# Antibody Fv design against a Rhizobium DUF982 domain-containing protein

Target, a DUF982 domain-containing protein from Rhizobium (possibly a single domain of it): MAVIRVDFGVTWSAPVHVRVGNGIRQEISGPDAALECLKHRWPEKRCELYAQARQLCLAAVCKHGSLERARQAFVNAAADAKMLA

Starting Fv, with heavy (H:) and light (L:) chains each numbered sequentially: VH: QVQLVQSGAEVKKPGASVKVSCKASGYNIANYATNWMRQAPGQGLEWMGWILPRYDATTYADKFQGRVTFTLDTSISTAYMELSRLRSDDTAVYYCARPGSYSRAFDYWGQGTLVTVSS VL: DVVMTQSPLSLPVTLGQPASISCRSSQSLQDSYGNNFLHWYLQKPGQSPQLLIYLASNRFSGVPDRFSGSGSGTDFTLKISRVEAEDVGVYYCMQSWAVNLTFGQGTKLEIK

Predicted complex (target, then binder):
Amino acid sequence: MAVIRVDFGVTWSAPVHVRVGNGIRQEISGPDAALECLKHRWPEKRCELYAQARQLCLAAVCKHGSLERARQAFVNAAADAKMLA
Amino acid sequence: QVQLVQSGAEVKKPGASVKVSCKASGYNIANYATNWMRQAPGQGLEWMGWILPRYDATTYADKFQGRVTFTLDTSISTAYMELSRLRSDDTAVYYCARPGSYSRAFDYWGQGTLVTVSS
Amino acid sequence: DVVMTQSPLSLPVTLGQPASISCRSSQSLQDSYGNNFLHWYLQKPGQSPQLLIYLASNRFSGVPDRFSGSGSGTDFTLKISRVEAEDVGVYYCMQSWAVNLTFGQGTKLEIK
Repeated sequence: MAVIRVDFGVTWSAPVHVRVGNGIRQEISGPDAALECLKHRWPEKRCELYAQARQLCLAAVCKHGSLERARQAFVNAAADAKMLA
Repeated sequence: QVQLVQSGAEVKKPGASVKVSCKASGYNIANYATNWMRQAPGQGLEWMGWILPRYDATTYADKFQGRVTFTLDTSISTAYMELSRLRSDDTAVYYCARPGSYSRAFDYWGQGTLVTVSS
Repeated sequence: DVVMTQSPLSLPVTLGQPASISCRSSQSLQDSYGNNFLHWYLQKPGQSPQLLIYLASNRFSGVPDRFSGSGSGTDFTLKISRVEAEDVGVYYCMQSWAVNLTFGQGTKLEIK
């Protein structure tokens, strides 16, 4: 661990691109941006994949969960919600 | 220097509540989860949950759901754990801990707070 | 919850001799980057736990190089190459892969 990191702003190596309805394509670069998206820009119906993505993204921003697992959970939730762009 | 300093030992009767404090220094307490563990005498470590106020996010281990509440006062850099309806088997040393940014483990621990529940 | 199982639970060791502690998880702790979310702590008598090894194999700052960690997936090992008197205490593994964190039962290391 040679690089000093800011406690927030941790990013995924590959961003996830999403679109809400007919809106602008957005780049989600890390678990904190994903949490904002899950909270404010998610469709009304929320399933297990939504809940898993939220929980794993929270664990990642709390500094004890896997960033990659959180990314995959968010991708899965976004795919299920037909938000992958 | 990151440091976590906990409140002093407490003796409680069954049915009461206890509130343990954990004062943080050397970092912004709002930016890290404050985790709580306990350890009954002669027993292993047990995770109780965490709080991260920035996301209004709290997780409680299932065993403690409904009896434990985590709160935080950022103005005095202090986290709190309150356990209600105490039983004799809640006698334990209670610890707060903070994860490391890189380690994904608990880099820093408070000194522990002994809570004794006896009639 | 991910169940963490340590062995042995009691480990008497002669000073200067090696020691080895096993930790097994009920599911893989490895992510797709190959990181293993398994950590080791030492709790010396009368003290708070202290971090020894994080992410299976990385020594925490200030930890002597006689401590090493290895393993992946579900099977992990902590080794002490030459036990010193200051190494006495209870060793715990902990997983941080799941949302709910869990510890092993602990391994009490004693000098015999």

All structures and binding effects here are computed predictions, and none has been tested experimentally.

## Candidate 1: H:Y102→F

H:Y102, in CDR-H3, makes no lasting contact with the target. If the binder is given H:Y102→F, it is predicted to bind about as well as before, so the starting design remains the running best. The phenylalanine only grazes target R5, and the lost hydroxyl appears to matter little.

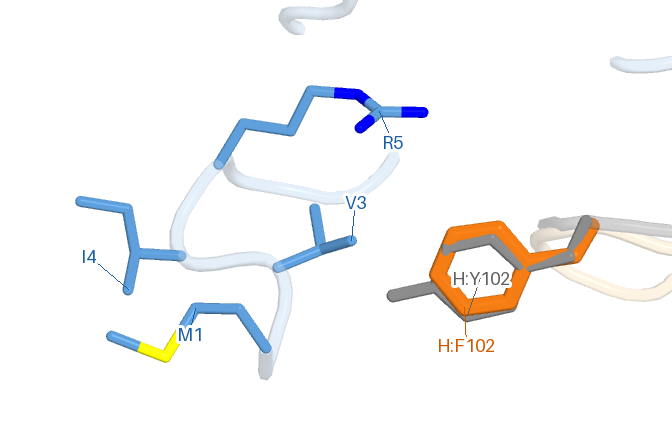
H:Y102→F, with the old side chain in gray, the new one in orange and target M1, V3, I4 and R5 in blue. Throughout, dashed lines are the polar contacts of just the one model drawn; only those that persist from model to model count as bonds in the text.

## Candidate 2: L:Y33→D

L:Y33, in CDR-L1, hydrogen-bonds to target S13 and E68 and rests against E68. With L:Y33→D, predicted binding improves, and the swap is kept. The aspartate still touches E68, but gives up the hydrogen bonds and brings negative charges together. These contacts do not explain the gain.

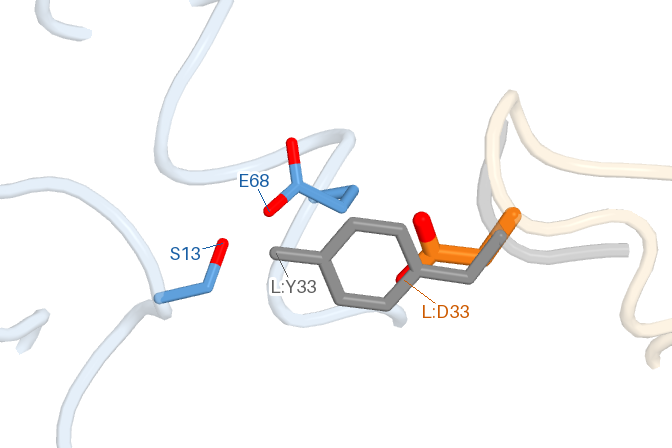
L:Y33→D beside target S13 and E68.

## Candidate 3: L:S32→G/L:V99→L

L:S32 in CDR-L1 brushes target E68, while L:V99 in CDR-L3 lies against the helical target residues Q55 and L56. In simulations of the complex, the L:S32→G/L:V99→L variant is predicted to bind more favorably than the running best, and both swaps carry forward.

The L:G32 backbone now hydrogen-bonds to target E68, perhaps because glycine lets the loop adjust. The close like-charge pairing with E68 moves from L:D33 to L:D31. Leucine keeps valine's partners and may fill the space beside the helix better. Either swap could account for the gain.

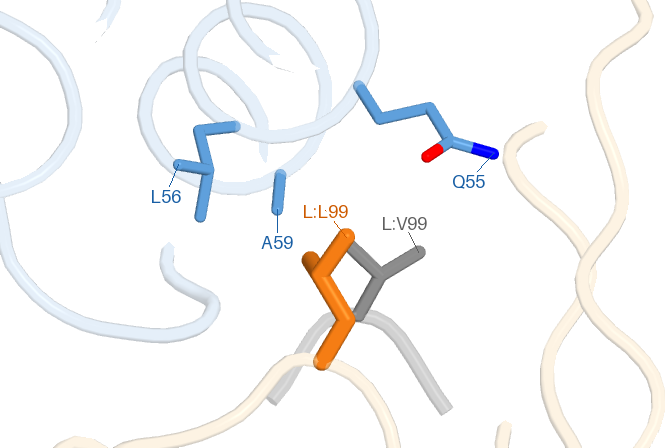
L:V99→L beside target Q55, L56 and A59.

## Candidate 4: H:A33→Y/H:N35→Q

In CDR-H1, H:A33 lightly touches target C62, and H:N35 just reaches target H64. Given H:A33→Y/H:N35→Q, the binder is expected to bind far worse, so neither swap is kept.

The tyrosine contacts both target residues and hydrogen-bonds to H64, while the glutamine remains marginal. However, H:Y32 and H:P99 lose target K63, and L:L99 loses target L56. The added bulk may keep neighboring loops from settling onto the target.

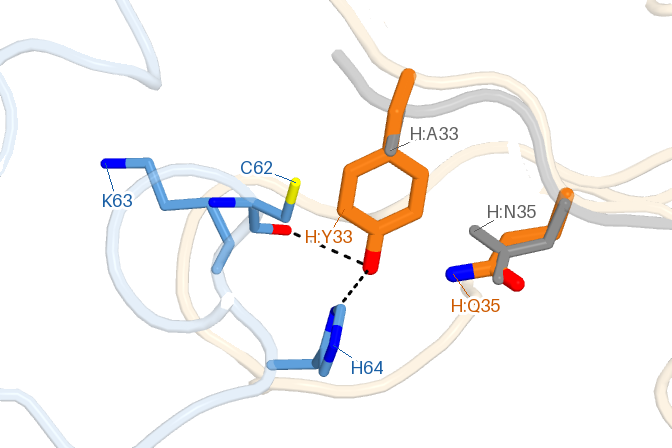
H:A33→Y/H:N35→Q near target C62, K63 and H64, with the old binder overlaid on the new pose.

## Candidate 5: H:Y32→E

H:Y32, in CDR-H1, leans against target K63. With H:Y32→E, modeled binding improves, making this the running best.

The glutamate forms a salt bridge with K63. Nearby, H:S101 gains a hydrogen bond to the same lysine, and H:R104 gains one to the target H64 backbone. An opposite charge seems to suit this loop lysine better than an aromatic ring does.

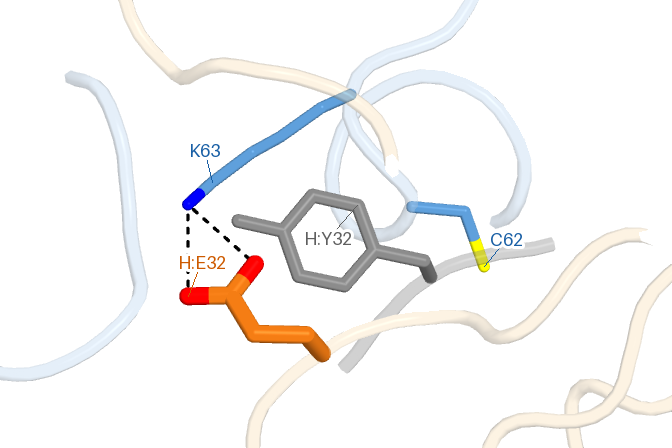
H:Y32→E beside target C62 and K63.

## Candidate 6: H:E32→K/L:L99→F

H:E32 holds the salt bridge to target K63, and L:L99 covers target Q55 and L56. In simulations, the H:E32→K/L:L99→F variant is predicted to bind less favorably than the running best and is set aside.

H:K32 finds a salt bridge with target D7, but sits near the positive K63, which loses its hydrogen bond from H:S101. The phenylalanine keeps target Q55 and loses L56. Charge repulsion and a poorer fit for the flat ring are both plausible causes.

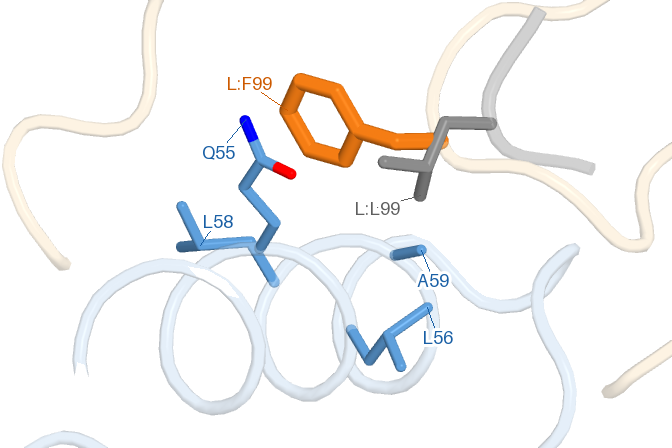
L:L99→F beside target Q55, L56, L58 and A59.

## Candidate 7: H:P53→L/L:S96→T

H:P53 in CDR-H2 has no regular target partner, and L:S96 in CDR-L3 shares a backbone-to-backbone hydrogen bond with target G65. If the binder receives H:P53→L/L:S96→T, it is predicted to bind better. Both swaps are kept.

The threonine sits against target H64 and hydrogen-bonds to its backbone, while H:L53 stays off the target. Elsewhere, H:W50 trades target A59 for L58, and H:N35 and H:Y55 lose hydrogen bonds. The gain could come from the threonine or from an indirect effect of removing proline from CDR-H2.

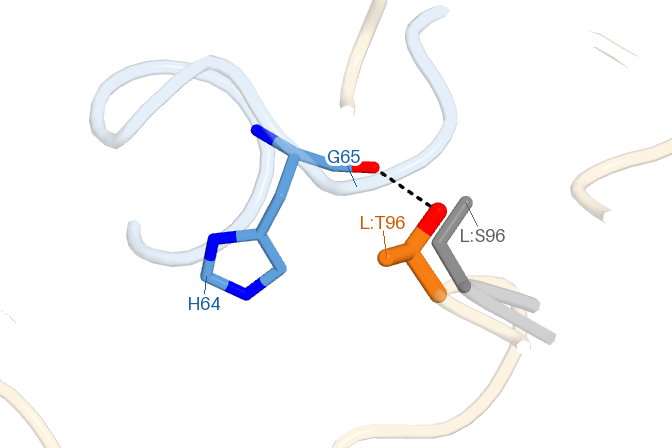
L:S96→T beside target H64 and G65.

## Candidate 8: H:T58→S/L:F60→A

Neither H:T58 in CDR-H2 nor L:F60 in CDR-L2 touches the target consistently. With H:T58→S/L:F60→A, computed binding improves, and both swaps join the running best.

The new residues do not engage the target either, although H:Y55 regains its hydrogen bond to target D32. A small loop adjustment is possible, but no direct contact explains the result.

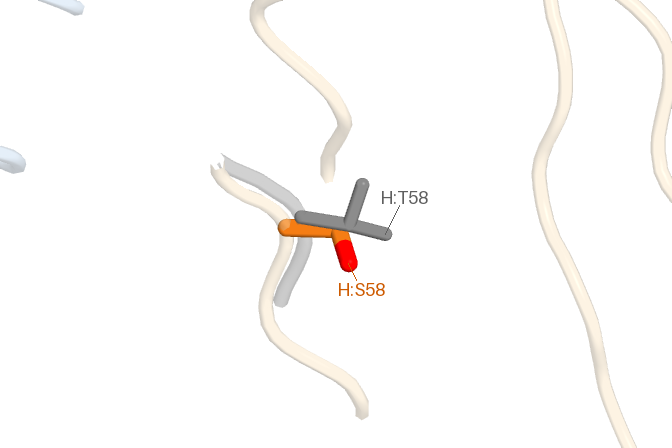
H:T58→S, with no target residue near enough to draw.

## Candidate 9: H:P99→L/L:F37→N

H:P99 in CDR-H3 meets target K63, and L:F37 in CDR-L1 meets S66 in the same target loop. In simulations, the H:P99→L/L:F37→N variant is predicted to bind far less favorably than the running best and is dropped.

The complex cannot be placed reliably, so its new contacts are unknown. Losing proline may alter the shape of CDR-H3, and asparagine removes a broad nonpolar surface, but the two effects cannot be separated.

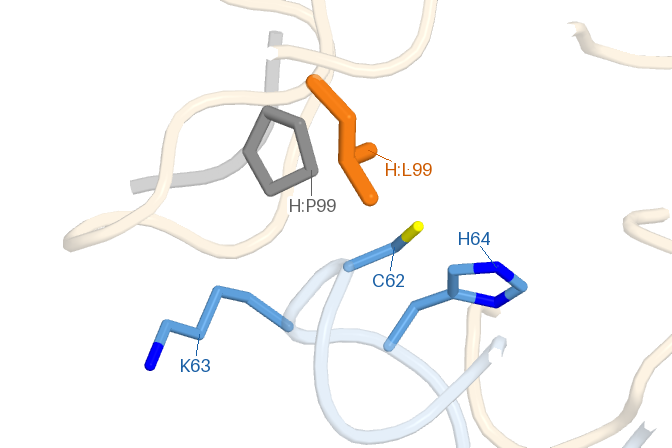
H:P99→L with target C62, K63 and H64.

## Candidate 10: L:T96→S

L:T96 touches target H64 and hydrogen-bonds to its backbone. Given the reversal L:T96→S, the binder is expected to bind about the same, so threonine stays.

Serine preserves both interactions, suggesting that threonine's methyl group is dispensable. This hints that H:P53→L mattered in candidate 7, although the surrounding design has since changed.

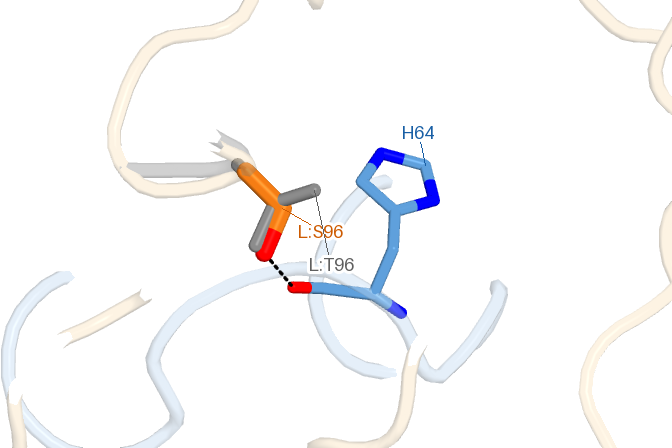
L:T96→S beside target H64.

## Candidate 11: H:W50→A/H:Y55→K

In CDR-H2, H:W50 covers target L58, C62 and H64. H:Y55 lies against target D32, L35, L58 and V61 and hydrogen-bonds to D32. With H:W50→A/H:Y55→K, predicted binding weakens sharply, and the running best stands.

The alanine no longer holds the target. The lysine forms a salt bridge with target D32 and still reaches V61, but loses L35 and L58. The pose shifts, bringing H:Y102 into contact while H:L52 and H:A57 lose contacts. A new charge pair apparently cannot replace the aromatic cover over this largely hydrophobic helical patch.

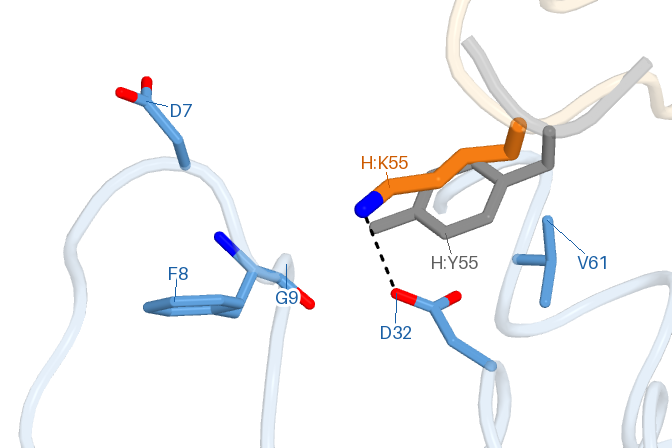
H:Y55→K near target D7, F8, G9, D32 and V61, with the old binder overlaid on the new pose.

## Candidate 12: H:Y102→Q/L:D31→H

H:Y102 has no stable target contact. L:D31, in CDR-L1, hydrogen-bonds to target S66 and touches both S66 and the like-charged E68. In simulations, the H:Y102→Q/L:D31→H variant is predicted to bind far less favorably than the running best and is not kept.

The histidine retains those partners and adds target R69, including a hydrogen bond to its backbone, while the glutamine stays unengaged. L:G32 loses its bond to target E68, and L:T96 trades its bond to target H64 for one to G65. The ring may disturb the light-chain loops, or CDR-H3 may need an aromatic at H:102. The contacts alone do not explain so large a loss.

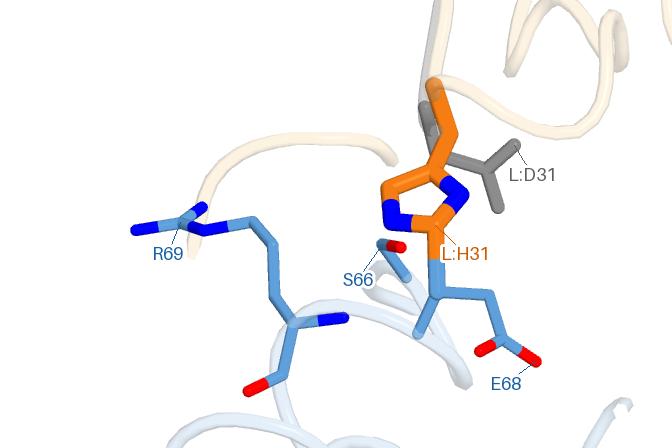
L:D31→H near target S66, E68 and R69, with the old binder overlaid on the new pose.

## Candidate 13: H:R104→V/L:G32→S

H:R104, in CDR-H3, runs along target K63 and H64 and hydrogen-bonds to the backbone of A60 and G65. L:G32 bonds through its own backbone to target E68. If given H:R104→V/L:G32→S, the binder is expected to bind far worse, so both swaps are discarded.

Valine keeps only the K63 contact, and serine merely skims E68. Lost hydrogen bonds at either site could be responsible, since valine's side chain cannot donate any and serine may restrict the backbone shape that glycine allows.

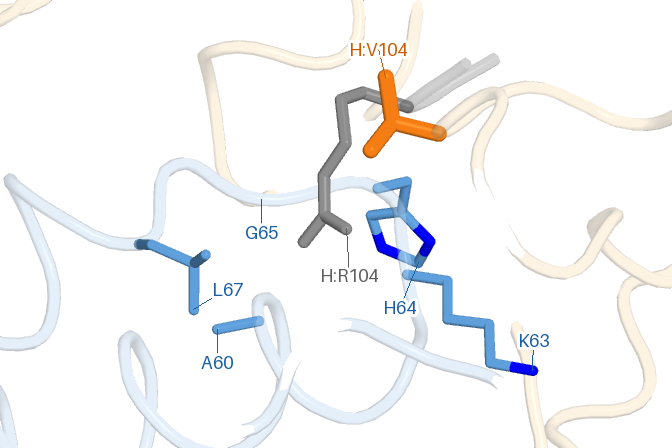
H:R104→V beside target A60, K63, H64, G65 and L67.

## Candidate 14: H:R104→S/L:F37→Y

H:R104 spans the target backbone at A60 and G65, and L:F37 rests on target S66. With H:R104→S/L:F37→Y, modeled binding weakens greatly, and the running best is unchanged.

The serine touches target H64 and bonds to the backbone of K63 and G65, but misses A60. The tyrosine contacts target G65 and S66, while L:T96 again trades its H64 bond for one to G65. Both arginine replacements lose A60, suggesting that its long reach matters, though neither is tested alone.

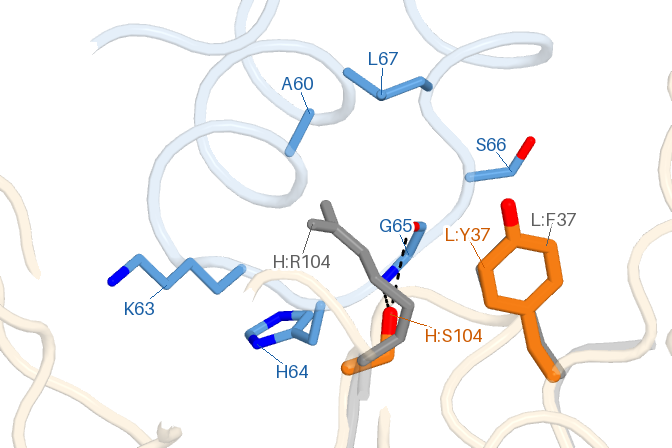
H:R104→S/L:F37→Y beside target A60 and K63 through L67.

## Candidate 15: H:E32→H/L:T96→V

H:E32 pairs with target K63, and L:T96 hydrogen-bonds to the target H64 backbone. In simulations, the H:E32→H/L:T96→V variant is predicted to bind far less favorably than the running best and is dropped.

The histidine finds no lasting partner. Valine, shaped like threonine but lacking its hydroxyl, still touches H64 without bonding to it. Either missing polar interaction could underlie the loss, consistent with the earlier benefit of glutamate at H:32 and the tolerance of serine at L:96.

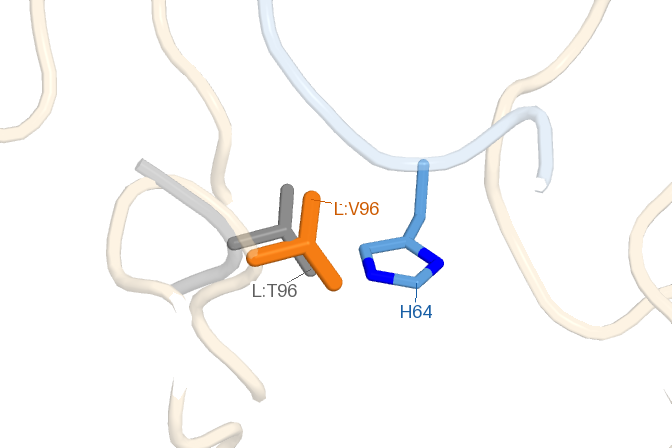
L:T96→V beside target H64.

## Candidate 16: H:S101→W/L:L99→F

H:S101, in CDR-H3, only brushes target K63, while L:L99 contacts target Q55 and L56. Given H:S101→W/L:L99→F, the binder is predicted to bind worse, and neither swap is kept.

The tryptophan adds contact with target V10 and K63, but H:Y55 loses target L58 and L:F99 again loses target L56. Both candidates carrying L:F99 fare worse, which suggests that leucine fits better, though the partner swaps could also be responsible.

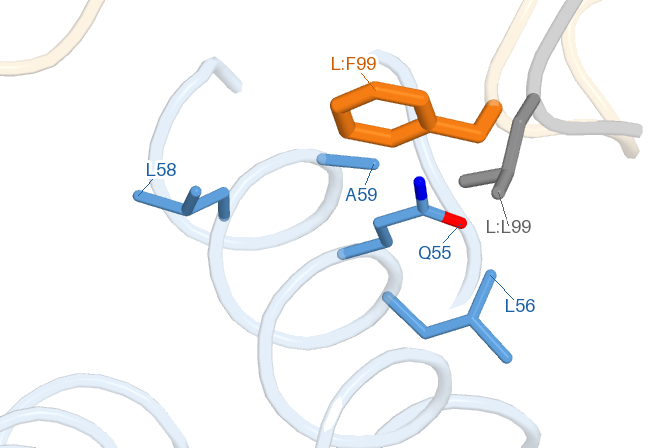
L:L99→F with target Q55, L56, L58 and A59.

## The overall best design

Candidate 8 is the best overall, with a confidently modeled interface and far better predicted binding than the start. It carries H:Y32→E/H:P53→L/H:T58→S and L:S32→G/L:Y33→D/L:F60→A/L:S96→T/L:V99→L.

Final sequence: VH: QVQLVQSGAEVKKPGASVKVSCKASGYNIANEATNWMRQAPGQGLEWMGWILLRYDASTYADKFQGRVTFTLDTSISTAYMELSRLRSDDTAVYYCARPGSYSRAFDYWGQGTLVTVSS VL: DVVMTQSPLSLPVTLGQPASISCRSSQSLQDGDGNNFLHWYLQKPGQSPQLLIYLASNRASGVPDRFSGSGSGTDFTLKISRVEAEDVGVYYCMQTWALNLTFGQGTKLEIK

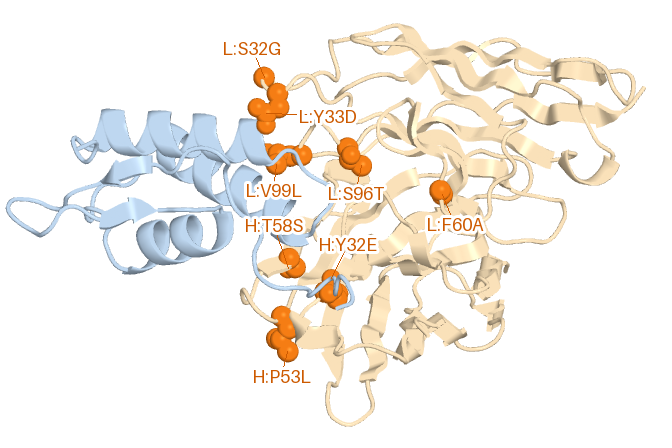
The whole final complex, with the target in pale blue, the binder in pale orange and side chains that differ from the start as orange spheres.

## What this target wants from a binder

The predictions favor a polar grip on the target loop from K63 to S66. Glutamate at H:32, facing K63, has the clearest support. Arginine at H:104 and a small hydroxyl side chain at L:96, either serine or threonine, supply hydrogen bonds to the target backbone. H:P99 and L:F37 provide nonpolar contact along the same loop.

On the helices, the models favor aromatics at H:50 and H:55 over target L35, L58, V61 and C62, and a branched aliphatic residue at L:99 against target Q55 and L56. Near target E68, they favor glycine at L:32 and, despite the like charges, aspartate at L:33 and possibly L:31.

The predictions argue against added bulk at H:33 and H:35, lysine or histidine at H:32, phenylalanine at L:99, a short side chain at H:104, and removal of the CDR-H2 aromatics or the L:96 hydroxyl. These cautions all come from paired swaps, so each is provisional. Several candidates gain new contacts yet lose predicted binding, so the models favor preserving the existing hold on the loop and helices over reaching for more surface.